# Antibody Fv variants against a Nif11-like leader peptide domain protein

The target was a Nif11-like leader peptide domain protein from Synechococcales.

Target sequence: MDPSSLPVSKRITLLVRALNGAEKTNQALATCADGDAMVDILLGASAKLGLRLTRRDLTETPPIRDWIWFKNNQPLITIGK

Starting Fv (VH and VL, each numbered sequentially): VH: QVQLVQSGAEVKKPGSSVKVSCKASGGSLRFYLVSWVRQAPGQGLEWMGWILPISGSTNYAQKFQGRVIITADESSNTAYMELNSLKSEDTAVYYCAKERDDDGDSPPFLGTIVLDIWGQGTMVTVSS VL: DIVLTQTPLSLPVSLGDQASISCRSSQSLLDSLEINQLHWYLQKPGQSPKLLIYKASNRASGVPDRFSGSGSGTDFTLKISRVEAEDLGVYFCSQGVSGFTVTFGAGTKLELK

All structures and outcomes were computed rather than measured, with the effect of each swap inferred from a predicted model of the interface.

Mutant 1. VH p.Leu110Pro was a better predicted binder than the starting design. In CDR-H3, Leu110 had only grazed target Arg17, whereas proline rested against Val16 on a target helix. Its compact ring may have suited that small hydrophobic surface while also stiffening the loop. This mutant became the incumbent.

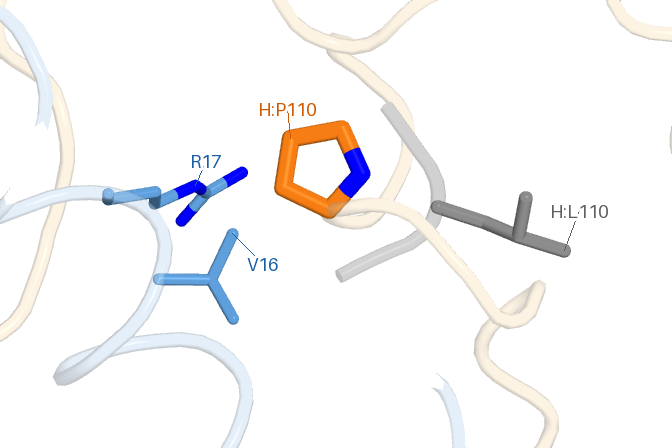
VH p.Leu110Pro beside target Val16 and Arg17, with the old side chain in gray, the new one in orange and target residues in blue. Here and below, any dashes link polar atoms that lie close in one sampled model; the text follows the consensus of the predictions, so the two can differ.

Mutant 2. VH p.Ile54Leu/p.Asp103Ser was predicted to bind more tightly than the incumbent. In CDR-H2, Ile54 had brushed target Leu49, while leucine, which branches farther from the backbone, packed against target Leu14. Position 103 in CDR-H3 had no stable contact as either residue, and VH Pro108 lost its contact with target Pro63. Improved hydrophobic fit was a plausible cause, although removing the negative charge could also have mattered. Both swaps were carried forward.

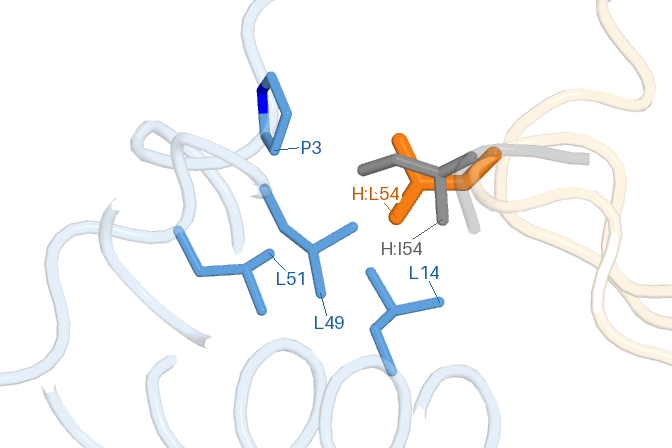
VH p.Ile54Leu with target Pro3, Leu14, Leu49 and Leu51.

Mutant 3. VH p.Arg30Met with VL p.Phe100Gln left predicted binding about the same. Arg30 in CDR-H1 had hydrogen-bonded to the backbone of target Met1, and methionine formed no lasting contact. VL Phe100 in CDR-L3 had lain against target Asn20, Gly80 and Lys81, while glutamine only skimmed Asn20. VH Leu52 and Phe109 also lost some packing. These contacts were apparently dispensable, but with no gain the incumbent stayed.

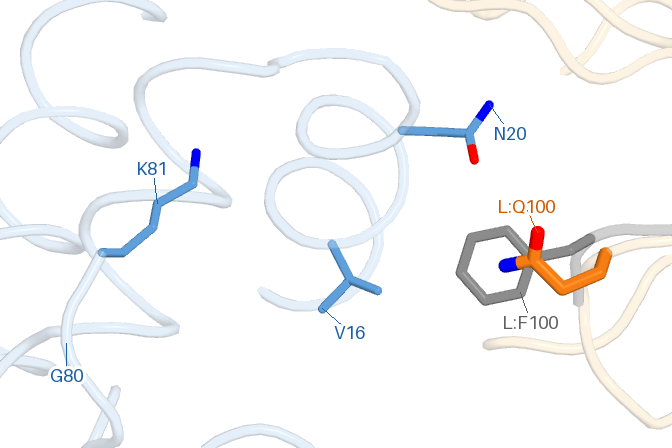
VL p.Phe100Gln with target Val16, Asn20, Gly80 and Lys81.

Mutant 4. VH p.Leu54Tyr was predicted to be harmless but no improvement. Tyrosine gave up target Leu14, reached Pro3, Leu49 and Leu51 instead, and hydrogen-bonded to the Leu49 backbone. Elsewhere, VL Phe100 replaced VH Phe109 against target Val16, and VH Leu52 left target Ala18. The gains and losses may have cancelled, and Leu54 was retained.

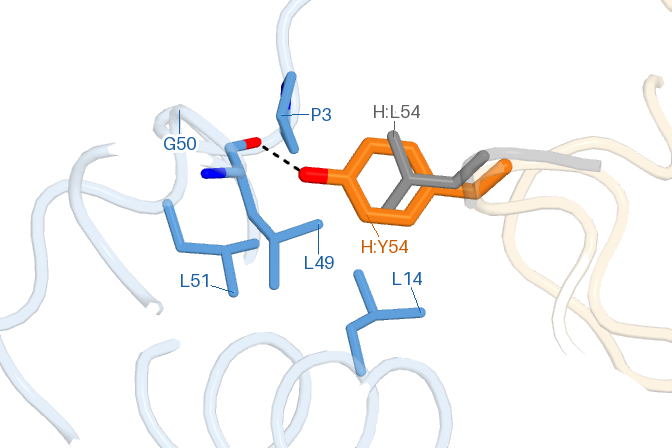
VH p.Leu54Tyr with target Pro3, Leu14, Leu49, Gly50 and Leu51.

Mutant 5. VH p.Ser57Asn was a far poorer predicted binder. Ser57 in CDR-H2 had hydrogen-bonded to the backbone of target Arg17 and sat against Ala18, where a helix gives way to a loop. Asparagine still touched Ala18 but bonded to the Ala18 and Asn20 backbones instead. The spot seemed to need the short reach of the serine hydroxyl, and the swap was dropped.

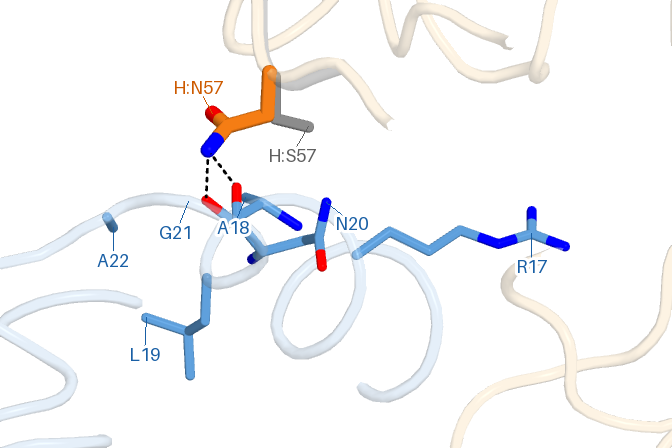
VH p.Ser57Asn with the target stretch from Arg17 to Ala22.

Mutant 6. VH p.Phe31Ser/p.Ser55Leu was predicted to bind much worse, and the complex could not be modelled with confidence. Phe31 in CDR-H1 had covered a hydrophobic patch of target Met1, Pro3, Leu6 and Leu14, with its backbone bonded to target Lys10. Ser55 in CDR-H2 had rested on target Ala18. Serine was probably too small and polar for the patch, and leucine may have crowded Ala18, but the effects could not be separated. Neither swap was kept.

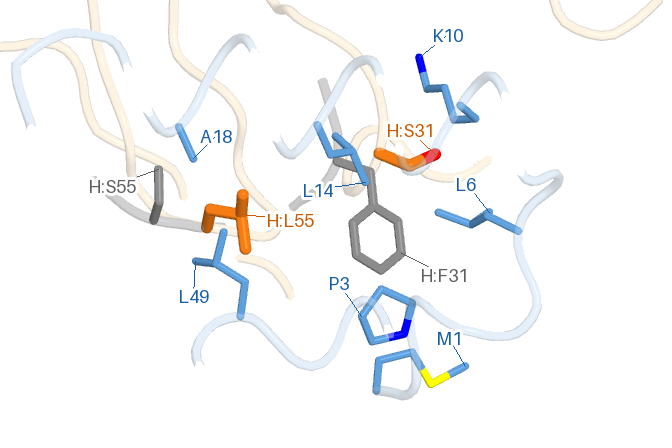
VH p.Phe31Ser/p.Ser55Leu with target residues including Pro3, Leu6, Leu14 and Ala18.

Mutant 7. VH p.Ser57Gly was expected to hurt badly. Glycine kept neither the hydrogen bond to the target Arg17 backbone nor the packing on Ala18. Small size alone was therefore not enough, which suggested that the hydroxyl itself mattered, though added loop flexibility could have contributed. The incumbent stood.

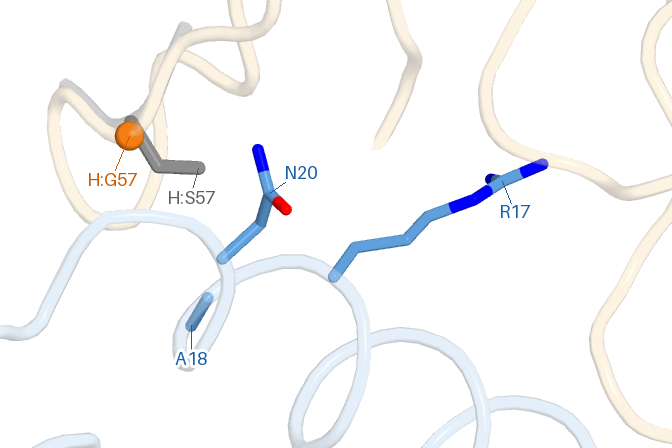
VH p.Ser57Gly with target Arg17, Ala18 and Asn20.

Mutant 8. VH p.Phe109His with VL p.Phe100Ile was predicted to bind about as well as the incumbent. VH Phe109 in CDR-H3 had nestled among target Ile12, Val16, Pro63, Ile64 and Trp67, whereas histidine made only a backbone hydrogen bond to target Thr13. VL Ile100 gave up target Gly80 and Lys81 and scarcely reached Asn20. VH Asn59 took over from Thr58 in bonding to target Asn20, and VH Glu99 lost its salt bridge to target Lys10. The phenylalanines seemed less important than their packing implied, unless the new contacts compensated. The swaps were not adopted.

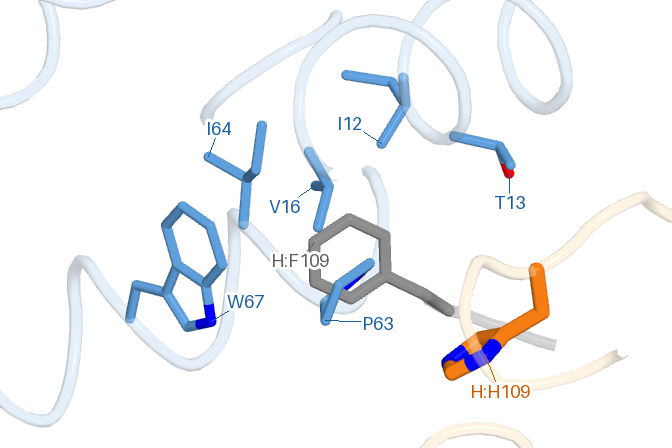
VH p.Phe109His with target Ile12, Thr13, Val16, Pro63, Ile64 and Trp67.

Mutant 9. VH p.Ser57Trp was predicted to be very harmful and gave no reliable model of the complex. The indole probably could not fit where serine had tucked against target Ala18 and the Arg17 backbone. With glycine and asparagine also faring poorly, this position appeared to need both small size and a well-placed hydrogen-bond donor. Ser57 stayed.

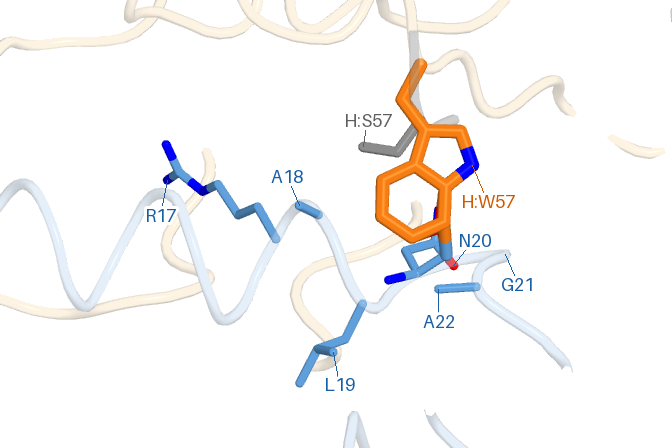
VH p.Ser57Trp with the target stretch from Arg17 to Ala22.

Mutant 10. VH p.Phe31Tyr/p.Ser55Ile was predicted to bind far more weakly. Tyrosine preserved the contacts of Phe31 and added a hydrogen bond to the target Met1 backbone, while VH Arg30 lost its own. Ile55 still touched target Ala18, but VH Leu52 and Ser57 no longer did. The branched side chain may have pushed its neighbours off the helix, a cost that new contacts with target Ser9, Lys10 and Pro62 did not offset. Both swaps were discarded.

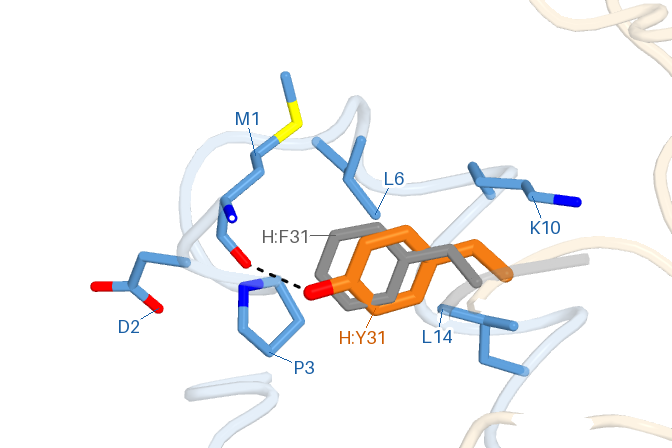
VH p.Phe31Tyr with target Met1, Asp2, Pro3, Leu6, Lys10 and Leu14.

Mutant 11. VH p.Phe31Leu/p.Gly111Arg made no clear difference to predicted binding. Leucine still covered target Met1, Pro3 and Leu6, but lost Leu14 and the backbone bond to Lys10. Arg111 in CDR-H3, like glycine, made only glancing contacts around target Thr13 and Arg17. VH Asp102 gained a salt bridge to target Lys10, and VH Phe109 lost some packing. A nonaromatic hydrophobe thus appeared adequate at 31 in this pairing. The incumbent was unchanged.

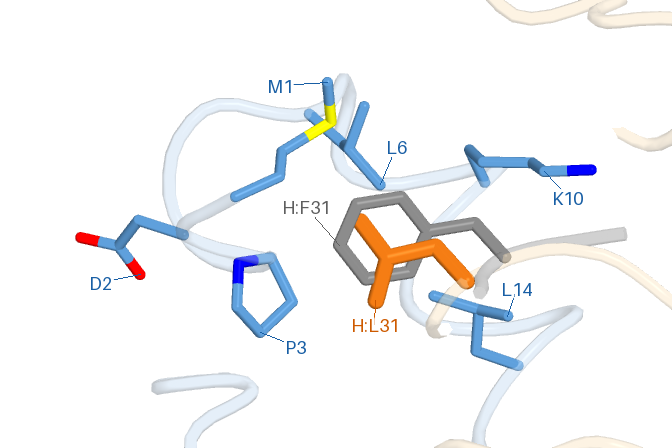
VH p.Phe31Leu with target Met1, Asp2, Pro3, Leu6, Lys10 and Leu14.

Mutant 12. VH p.Asp102Glu/p.Phe109Ser was a better predicted binder. Neither aspartate nor glutamate at 102 in CDR-H3 held a stable contact, and Ser109 gave up all the packing of phenylalanine on target Ile12, Val16, Pro63, Ile64 and Trp67. The contacts did not explain the gain, and neither swap could be credited alone. As in mutant 8, the hydrophobic ring at 109 appeared unnecessary. This mutant became the incumbent.

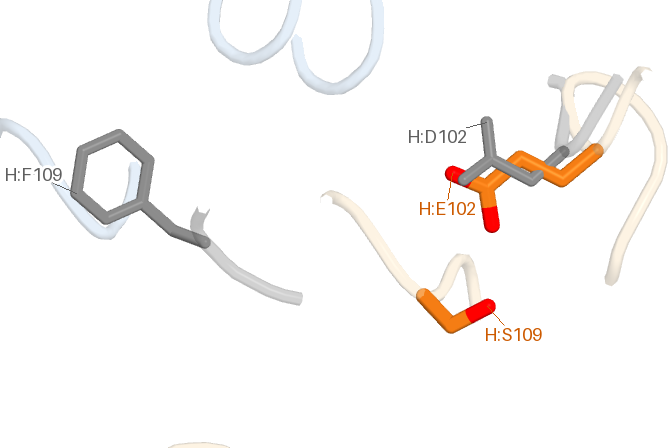
VH p.Asp102Glu/p.Phe109Ser with the old binder laid onto the new pose and no target residue close enough to draw.

Mutant 13. VH p.Ser55Val with VL p.Ser98Arg was predicted to bind much worse than the new incumbent. Valine stayed on target Ala18, and VL position 98 in CDR-L3 had no lasting contact before or after. However, the pose shifted: CDR-H3 picked up target Ser9 and Ile12, while VH Ser57 lost its hold on target Arg17 and Ala18. This echoed mutant 10 and suggested crowding at 55, although the arginine could have played a part. Neither swap was retained.

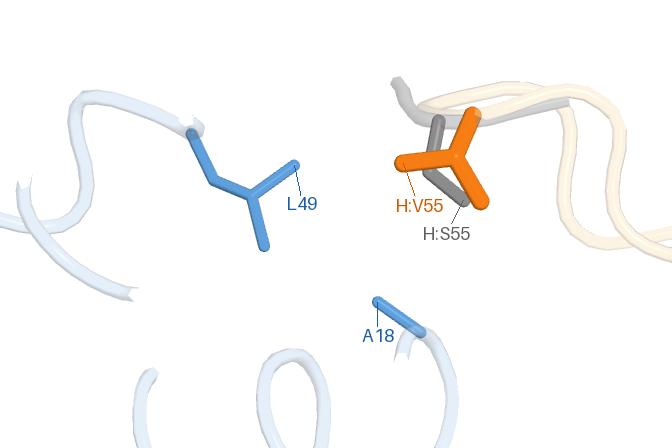
VH p.Ser55Val with target Ala18 and Leu49.

Mutant 14. VH p.Trp50Thr with VL p.Ser98Gln was a poorer predicted binder. Trp50 in CDR-H2 had packed against target Asn20, while threonine made no stable contact, and VL position 98 again stayed off the target. VH Ser57 let go of target Arg17 and Ala18, and VH Phe31 lost its bond to target Lys10, despite new contacts from VH Asn59 and Pro110. The large ring may have helped seat CDR-H2, though its effect was not isolated. The incumbent remained.

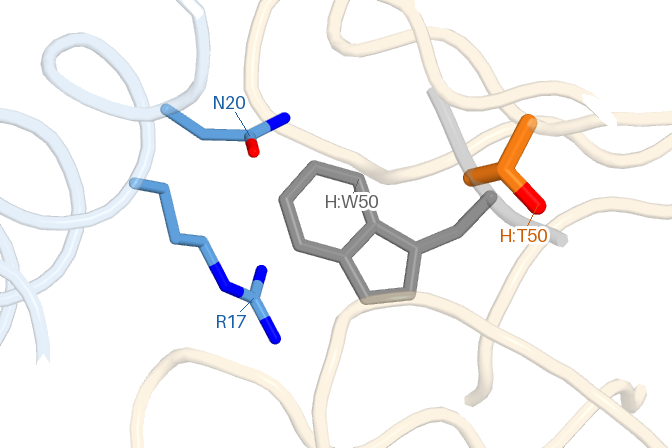
VH p.Trp50Thr with target Arg17 and Asn20.

Mutant 15. VH p.Phe31Tyr on its own was expected neither to help nor to hurt. Tyrosine kept the contacts with target Pro3, Leu6, Leu14 and Lys10, and added packing and a hydrogen bond at Met1. Bonding to that probably mobile terminus seemed worth little. The result also pointed to Ile55 as the liability in mutant 10, although the background had since changed. Phe31 was kept.

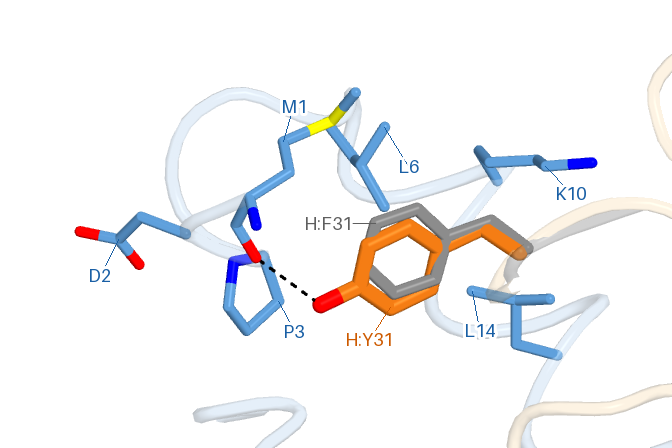
VH p.Phe31Tyr with target Met1, Asp2, Pro3, Leu6, Lys10 and Leu14.

Mutant 16. VH p.Leu33Ile/p.Glu99Asp was predicted to bind far more weakly. In CDR-H1, isoleucine packed on target Arg17 as leucine had. Glu99 in CDR-H3 had formed salt bridges with target Lys10 and Arg17, but the shorter aspartate reached only Arg17, which also gained a bond from the VH Thr112 backbone. Mutant 8 had lost the Lys10 bridge without penalty, so altered geometry around Arg17, from either swap, may have mattered too. Both were dropped.

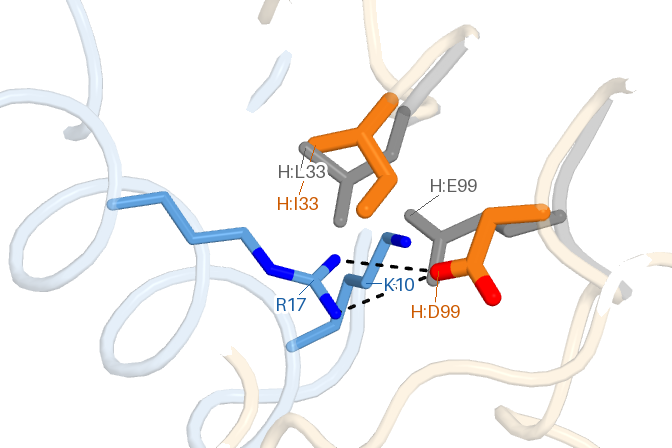
VH p.Leu33Ile/p.Glu99Asp with target Lys10 and Arg17.

Mutant 17. VH p.Arg30Tyr/p.Leu52Trp was a much poorer predicted binder, with no dependable pose. Arg30 had only brushed target Met1 and Pro3, while Leu52 in CDR-H2 had fitted against target Leu14, Arg17 and Ala18. Position 30 had tolerated methionine, so an oversized tryptophan against the helix was the likelier cause, though it was not tested alone. The incumbent stayed.

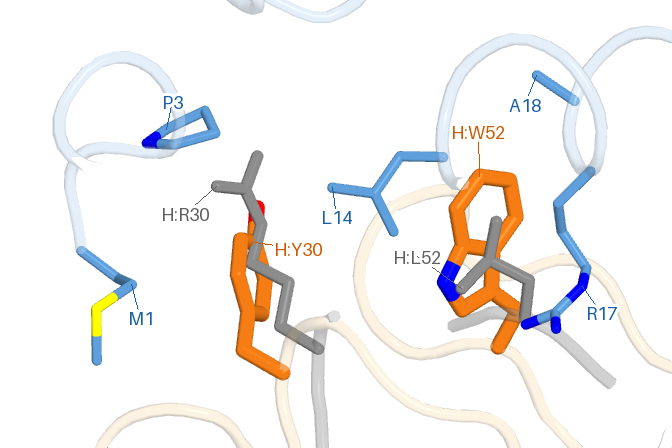
VH p.Arg30Tyr/p.Leu52Trp with target Met1, Pro3, Leu14, Arg17 and Ala18.

The best design overall was mutant 12, which carried VH p.Ile54Leu/p.Asp102Glu/p.Asp103Ser/p.Phe109Ser/p.Leu110Pro and an unchanged VL. It had a confidently modelled interface and was predicted to bind far better than the starting Fv.

Final Fv: VH: QVQLVQSGAEVKKPGSSVKVSCKASGGSLRFYLVSWVRQAPGQGLEWMGWILPLSGSTNYAQKFQGRVIITADESSNTAYMELNSLKSEDTAVYYCAKERDESGDSPPSPGTIVLDIWGQGTMVTVSS VL: DIVLTQTPLSLPVSLGDQASISCRSSQSLLDSLEINQLHWYLQKPGQSPKLLIYKASNRASGVPDRFSGSGSGTDFTLKISRVEAEDLGVYFCSQGVSGFTVTFGAGTKLELK

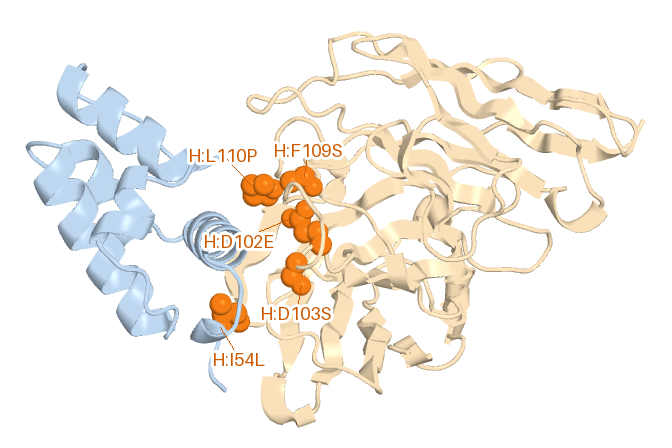
The whole final complex, with the target in pale blue, the binder in pale orange and side chains that differ from the start as orange spheres.

The predictions favored a binder whose VH gripped the target helix from Lys10 to Ala18 and the loop at Asn20. The clearest preference was for VH Ser57, small and able to hydrogen-bond to the target backbone at Arg17 and Asn20. Around it, they favored a small residue at VH 55 against target Ala18, leucines at VH 52 and 54 against target Leu14, and VH Trp50 against target Asn20. The target's Pro3, Leu6 and Leu14 patch suited a sizeable hydrophobe at VH 31, whether phenylalanine, tyrosine or leucine. Target Lys10 and Arg17 suited the long acidic side chain of VH Glu99, with VH Leu33 beside Arg17. In CDR-H3, proline was preferred to leucine at 110, while aromatic packing at VH 109 or VL 100 and bonds to target Met1 appeared optional.

The changes to avoid were replacing VH Ser57 and, on evidence from paired swaps only, putting a branched hydrophobe at VH 55, enlarging VH 52, shrinking VH 31 or 50 to a small polar residue, or altering the VH Leu33 and Glu99 pair.